# Reshaping a minibinder against a DUF2190 family protein

Our target is a DUF2190 family protein from Pseudomonadota: MSADTPRIYELGDLNQLTVAAGVTVYEGAFVFALKADGTAVVASPAISTHAFAGIAVQGATAGNKVTLKDRGKVQMPVTGASAASVGAIVYASADDTLTLTASTNVPVGTISRHVSSTTCIVEFRATAERDTAIA

Our starting binder is: SESEAVFKFILQTNKNLIKQSEDLYKEKGEKGLEEIHKQMNAFFKMAKKLIKMANLTKKDRNEFLKINEEYKKKYPELYKGFDYEKYKKEIQ

A model of the two together, with the target as the first chain:
């Protein structure tokens, strides 16, 4: 850059996306943006076609906007987690299911703190991994 | 595999779309068809893009089309005036 370039900034951790055809989003769901068109979806996320977009703060139906908390900390069970798992990458395999197993799953954040059994505090953040190659 | 995950997503979304369309048709009858077809168009356009991005096999594309032929046969009222053949050709 060779000159000052003013930007339009937004404050906060909320975002909105339009819900895809055939999709219903429930409050508390992990929501993904489709790389193909940017619409919000919730079922069967795959890292090749989905980017984590946030957690739904309210329910929304197809064609309507869903409001998402795109960063923060949430208490969730994480499949495979233990007291030794702090700092491990957390993936979503469904709109309500978190795991330490990468596979085709979508990264959503990291374990910030272990609570008990598999329950952890997960620090989550929407990602820009829309161009990640599929192995 | 990635293609299996994407295919699973497409099939589940298709099923949800048909259920939602059936519910809307029960509520509004033919007056609901404009909205049903808007959602069907959006779904098939999305599905076509995902099929290309995930490089789904011809076997999977044919299975997707077979499932949709079965939906069209079972719920012909939802497809009245809808250009399904356009999408069938694009996905084959």
């Amino acid at each position: 850059m060779s000159a000052d370039t003013p930007r339009i900034y937004e404050l906060g951790d909320l975002n909105q996306l339009t819900v895809a055809a055939g999709v219903t989003v429930y409050e508390g769901a992990f929501v993904f943006a489709l790389k193909a068109d940017g619409t919000a979806v919730v079922a069967s996320p795959a890292i090749s076609t989905h980017a984590f977009a946030g957690i739904a703060v309210q329910g929304a139906t197809a064609g309507n906007k869903v409001t998402l908390k795109d960063r923060g900390k949430v208490q969730m069970p994480v499949t495979g987690a233990s007291a030794a798992s702090v700092g491990a990458i957390v993936y979503a395999s469904a709109d309500d299911t978190l795991t330490l197993t990468a596979s085709t799953n979508v990264p959503v954040g990291t374990i910030s703190r272990h609570v008990s059994s598999t329950t952890c505090i997960v620090e989550f953040r929407a990602t820009a991994e829309r161009d990640t190659a599929i192995a | 595999s990635e293609s299996e995950a994407v295919f699973k997503f497409i099939l589940q979304t298709n099923k949800n779309l048909i259920k939602q369309s059936e519910d809307l048709y029960k509520e509004k009858g033919e007056k609901g068809l404009e909205e049903i077809h808007k959602q069907m168009n959006a779904f098939f356009k999305m599905a076509k893009k995902l099929i290309k991005m995930a490089n789904l096999t011809k076997k999977d594309r044919n299975e997707f089309l077979k499932i949709n032929e079965e939906y069209k046969k079972k719920y012909p009222e939802l497809y009245k005036g809808f250009d399904y053949e356009k999408y069938k050709k694009e996905i084959q």

Every structure and effect here is a model-based prediction, untested by experiment.

## The two contact helices

We begin with Leu17Glu/Gln39Ala, and modeling suggests that the binder loses affinity. Leu17, on the binder's first helix, starts out against target Gly22, and Gln39, on its second, against target Ala21. The variant cannot be placed reliably, but a charge beside glycine and a shorter reach toward alanine could each spoil the fit. The starting design remains the running best.

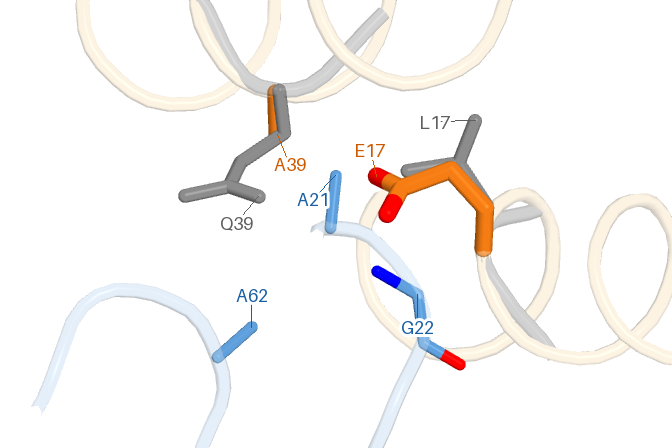
Leu17Glu/Gln39Ala laid onto the earlier pose, with old side chains gray, new ones orange, and target Ala21, Gly22 and Ala62 blue. In every panel, a dashed line is a polar contact in that particular model; the text counts only contacts that most of the models share.

Next, Gln39Phe/Met53Tyr. The predicted outcome is a loss of affinity. Binder Met53 lies against target Lys35 and Ala36. No dependable pose emerges, so we can only infer that rigid rings fit less easily than the flexible chains they replace.

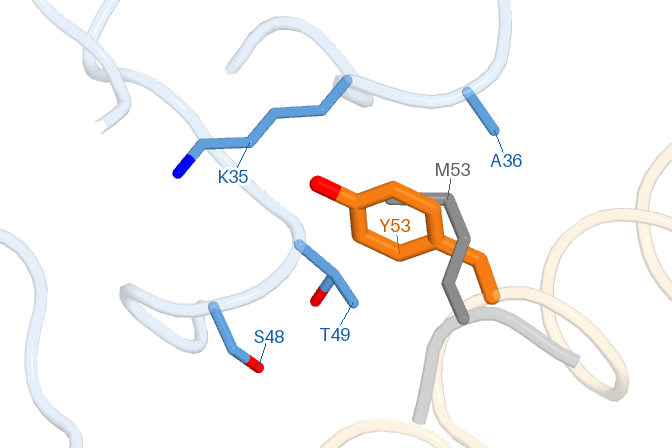
Met53Tyr beside target Lys35, Ala36 and Thr49.

The Ala5Gln/Gln20Met variant is predicted to keep about the same affinity, though its placement is uncertain. Binder Ala5 only grazes the target, while Gln20 hydrogen-bonds to target Thr24. Methionine is poor at such bonding, so that bond may be dispensable. Neither replacement is kept.

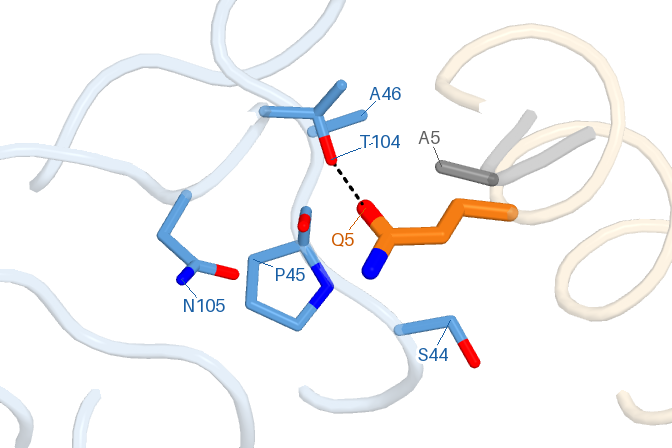
Ala5Gln near target Ser44, Ala46 and Thr104.

Consider Ser1Leu/Lys49Tyr: probably looser than the running best, by prediction. Binder Ser1 brushes target Thr104, and Lys49 rests on target Ala36. We have no trustworthy new contacts, but removing a positive charge near target Asp37 might contribute.

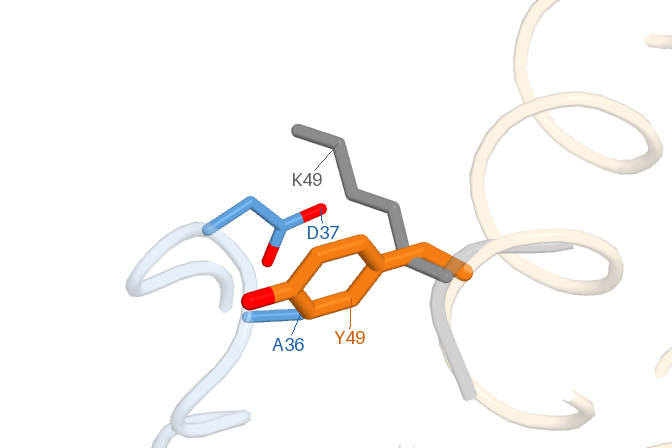
Lys49Tyr beside target Ala36 and Asp37.

With Lys8Glu/Phe9Tyr, modeling suggests that affinity falls. Binder Lys8 leans on target Ser44, and Phe9 nestles among target Leu34, Val41, Ala43 and His50. That largely nonpolar pocket may disfavor a hydroxyl, or the charge reversal may hurt; the new pose is too uncertain to say.

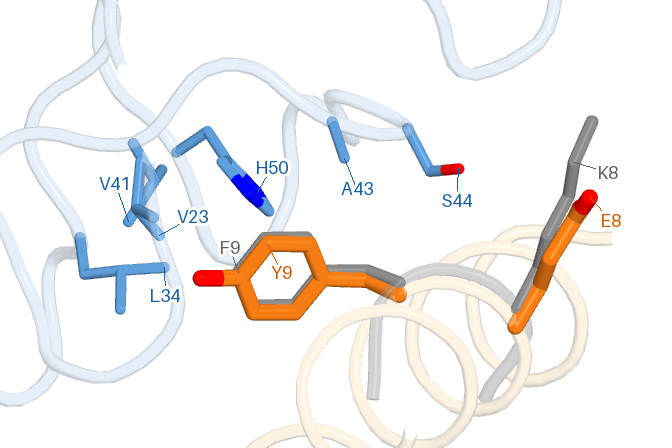
Lys8Glu/Phe9Tyr with target Leu34, Val41, Ala43, Ser44 and His50.

For Glu2Thr/Met46Gln, the predicted outcome is lower affinity, with no settled pose. Binder Glu2 hydrogen-bonds to target Ser48, and Met46 covers target Leu34. Threonine may fall short of the serine, and a polar amide is presumably a poorer partner for leucine.

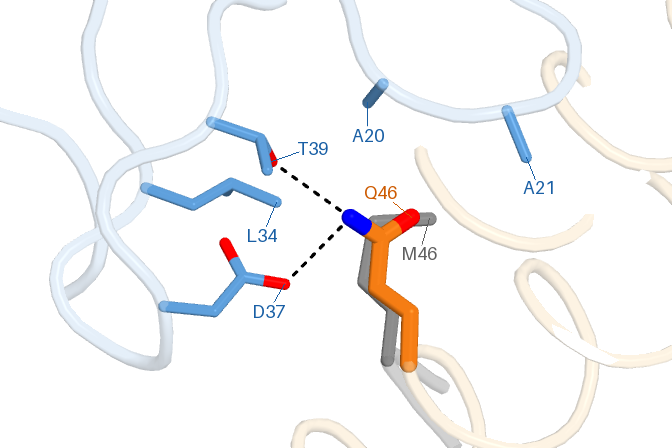
Met46Gln near target Ala21, Leu34 and Asp37.

## The Leu34 pocket and its surroundings

The Glu2Asp/Phe9Trp variant is predicted to gain affinity. Binder Asp2 preserves glutamate's hydrogen bonds to the side chain and backbone of target Ser48. Trp9 still sits against target Leu34, Val41 and His50, gives up Ala43, and adds a hydrogen bond to the backbone of Val42. Tryptophan offers a broad nonpolar face plus an NH donor, which plausibly explains the gain, although the replacements are not tested separately. This becomes the running best.

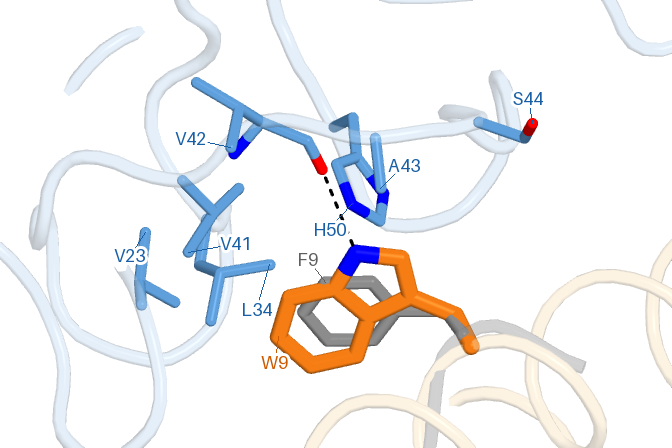
Phe9Trp among target Leu34, Val41, Val42 and His50.

Now take Phe43Tyr/Met53Trp, expected to be far looser than the running best. Binder Phe43 hardly reaches target Ala21, whereas Met53 fits against target Lys35, Ala36 and Thr49. Both replacements add bulk, so crowding is possible, but there is no reliable structure to confirm it.

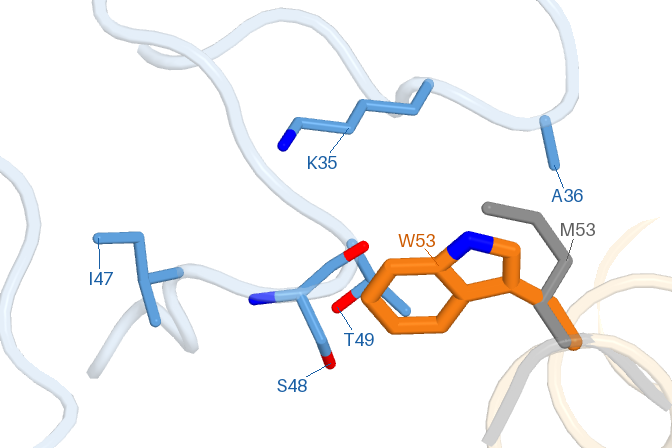
Met53Trp laid onto the earlier pose, beside target Lys35, Ala36 and Thr49.

Modeling suggests that Trp9Arg/Lys49Arg costs a great deal of affinity and leaves the pose unresolved. Binder position 49, by target Ala36, keeps its charge. Position 9 acquires one where an aromatic ring meets target Leu34 and Val41, making it the likelier cause.

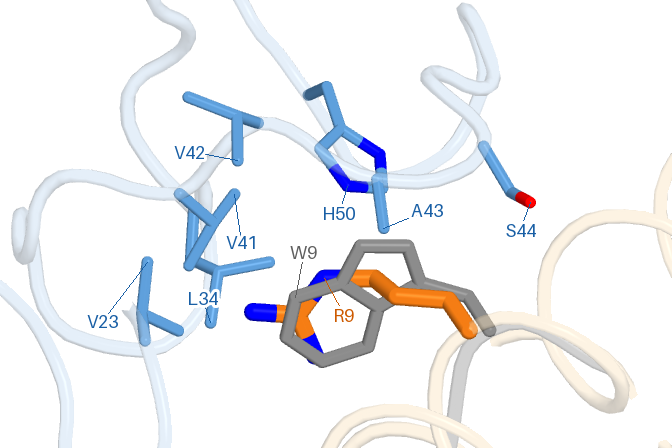
Trp9Arg among target Leu34, Val41, Val42 and His50.

On to Met46His/Leu50Val. The predicted outcome is a large loss of affinity. Binder Met46 and Leu50 both touch target Leu34, and Leu50 also reaches target Thr49. The new contacts are unknown, but a polar ring and a shorter chain may leave this patch poorly covered.

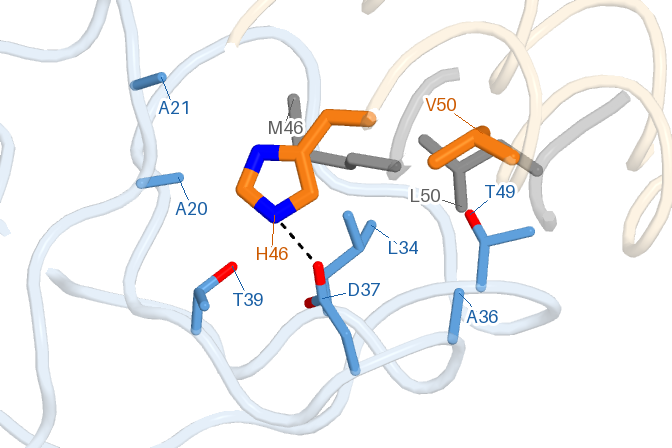
Met46His/Leu50Val near target Leu34, Ala36 and Thr49.

The Asn16Gln/Leu17Tyr variant is predicted to lose much of its affinity. Binder Leu17 rests on target Gly22, which binder Asn16 just skims. Glycine lets a helix come close, so larger side chains might push it away, though the variant has no clear placement.

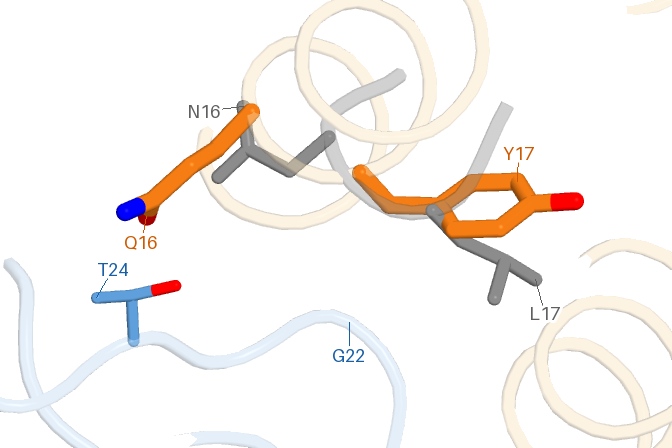
Asn16Gln/Leu17Tyr beside target Gly22 and Thr24.

Look at Asp2Asn/Leu50Phe, modeled as far looser than the running best. It neutralizes the binder's partner for target Ser48 and puts a ring where leucine meets target Leu34 and Thr49. Without a credible pose, weakened hydrogen bonds and crowding both remain possible.

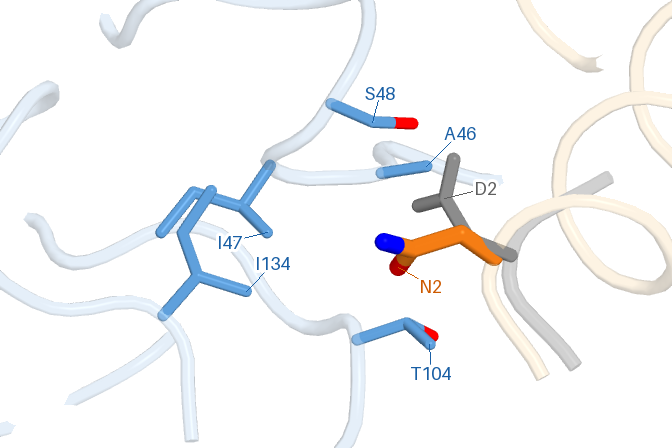
Asp2Asn near target Ser48 and Thr104.

With Trp9Ser/Leu17Asn, modeling suggests a steep drop in affinity. Small polar residues replace the binder's cover for the target's Leu34 pocket and Gly22. No firm pose results, and lost nonpolar packing is the natural inference.

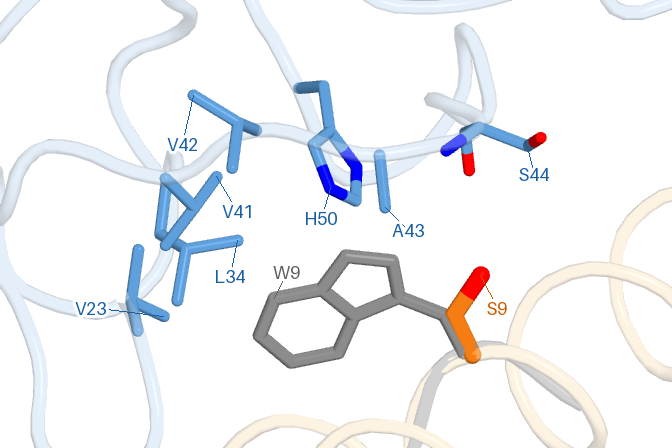
Trp9Ser laid onto the earlier pose, among target Leu34, Val41 and His50.

## The target loop from Ala21 to Thr24

For Gln20Val/Ala42Asp, the predicted outcome is a gain of affinity. Binder Val20 gives up glutamine's contact with target Gly22 and its bond to Thr24, which it now only grazes. Binder Asp42, like the alanine before it, scarcely meets target Ala21. Elsewhere, Trp9 gains a hydrogen bond to target His50, and Met53 slips off target Lys35. The local contacts do not explain the improvement, but both replacements join the running best.

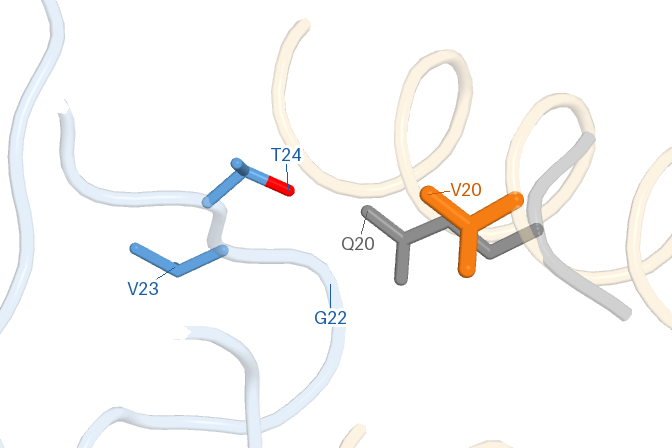
Gln20Val beside target Gly22, Val23 and Thr24.

The Ala5Leu/Thr13Met variant is predicted to lose affinity heavily. Binder Ala5 brushes target Ala46 and Thr104, and Thr13 sits on target Gly22. Either site may lack room for a longer chain, though the variant's position is in doubt.

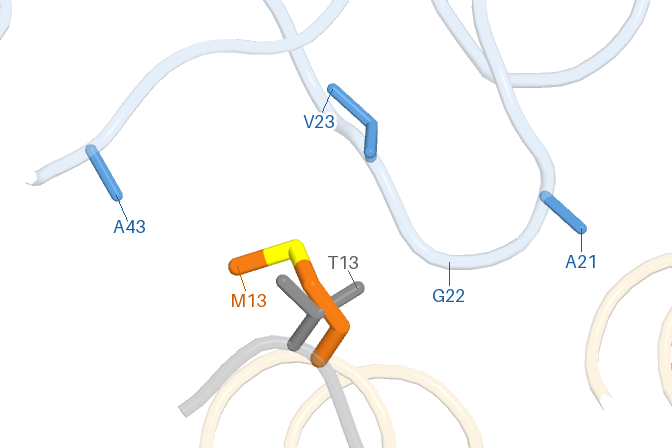
Thr13Met near target Ala21, Gly22, Val23 and Ala43.

Here is Thr13Val/Ala47Val, predicted to be far tighter than the running best. At binder position 13, a methyl replaces the hydroxyl, keeping target Gly22 and adding Val23. Binder Val47 makes no lasting target contact. Meanwhile, binder Trp9 and Gln12 settle onto target Ala43, and Ala5 onto target Thr104, as Asp2 draws away from target Ser48. A nonpolar residue of threonine's size may seat the helix better, though Val47 could help indirectly. We carry both forward.

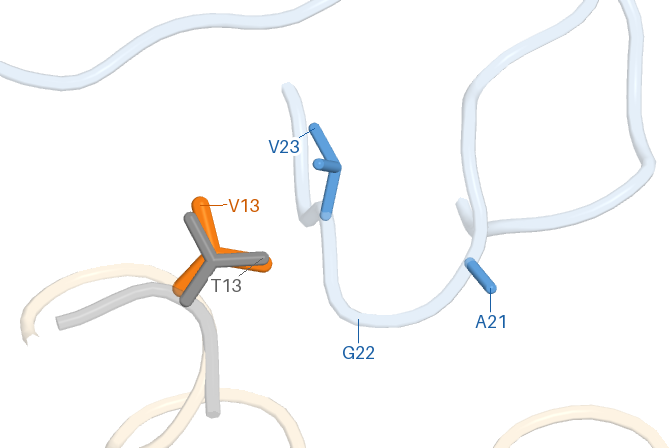
Thr13Val beside target Ala21, Gly22 and Val23.

## The rim and beyond

With Asp2Glu/Met53Leu, modeling suggests a large loss of affinity. Binder Asp2 only skims target Thr104, whereas Glu2 restores the hydrogen bonds to target Ser48. Leu53 touches target Lys35, Ala36 and Thr49, just as methionine now does. But Trp9 loses its bond to target His50, and both Trp9 and Gln12 leave target Ala43. Perhaps a grip at the rim comes at the pocket's expense. We keep neither replacement.

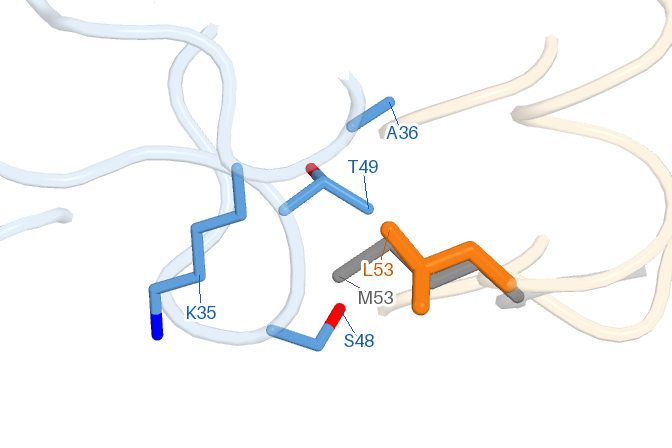
Met53Leu beside target Lys35, Ala36 and Thr49.

Next, Lys72Ile/Tyr79Trp. The predicted outcome is essentially no change in affinity. These positions, in the binder's third helix and a loop, have no persistent target contact before or after, which probably explains it. The running best stands.

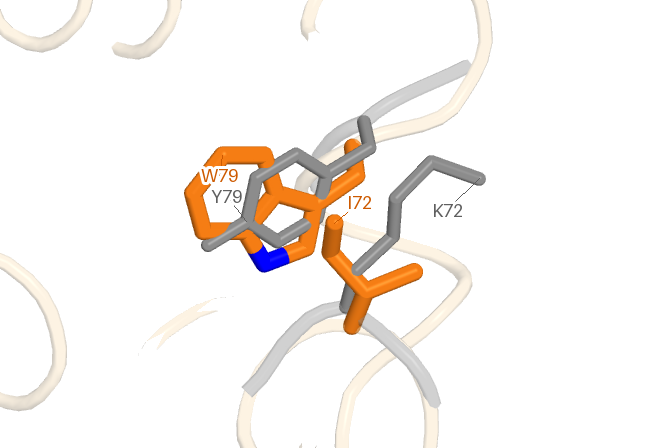
Lys72Ile/Tyr79Trp, with no target residue near enough to draw.

The Gln12Thr/Val20Ser variant is predicted to lose affinity. Binder Gln12 lies on target Ala43 and hydrogen-bonds to the backbone and side chain of Ser44. Threonine, apparently too short, only grazes Ala43, and binder Ser20 has no steady contact. Asp2 returns to target Ser48, but Ala5 leaves target Thr104, Trp9 leaves target Ala43, and Asn16 loses its bond to the backbone of target Gly22. We set this design aside.

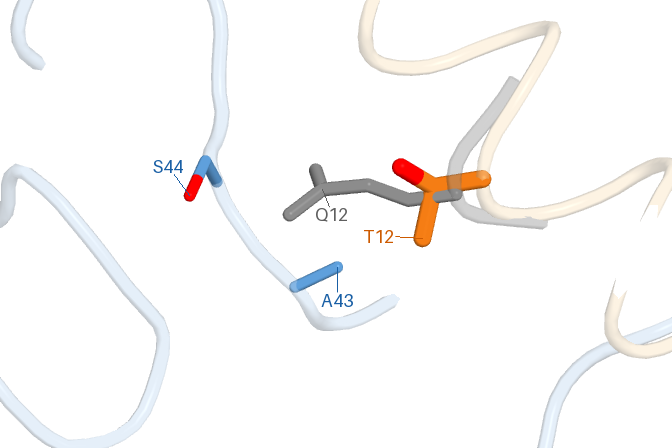
Gln12Thr beside target Ala43 and Ser44.

## The whole interface

The best design overall carries Glu2Asp/Phe9Trp/Thr13Val/Gln20Val/Ala42Asp/Ala47Val. It is predicted to bind far better than the start, with a confidently modeled interface.

Its sequence is: SDSEAVFKWILQVNKNLIKVSEDLYKEKGEKGLEEIHKQMNDFFKMVKKLIKMANLTKKDRNEFLKINEEYKKKYPELYKGFDYEKYKKEIQ

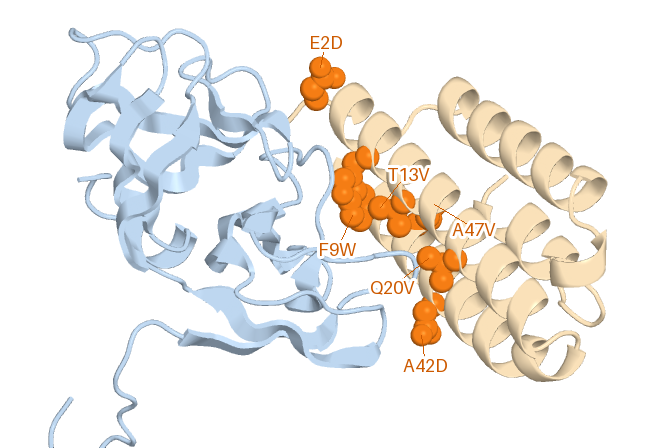
The final complex, with the target pale blue, the binder pale orange, and side chains that differ from the start as orange spheres.

So what does this target want? The predictions favor tryptophan at binder position 9, packed against target Leu34, Val41 and Ala43 and hydrogen-bonded to His50 and the Val42 backbone. They favor compact, nonpolar Val13 over target Gly22 and Val23, with binder Leu17 alongside. Binder amides supply polar links: Gln12 to target Ser44, and Asn16 and Gln39 to the backbone of target Gly22. On the second helix, Met46, Lys49, Leu50 and Met53 lay flexible chains across target Leu34 to Ala36 and Thr49.

The predictions disfavor designs with charged or small polar residues at position 9, polar ones at 46, a long chain at 13, or aromatic rings at 17, 49, 50 and 53. Bonds to target Ser48 seem not to compensate for a loosened pocket. Because the replacements come in pairs, each preference is an inference, but together they favor seating the first helix closely and preserving the contacts around its tryptophan.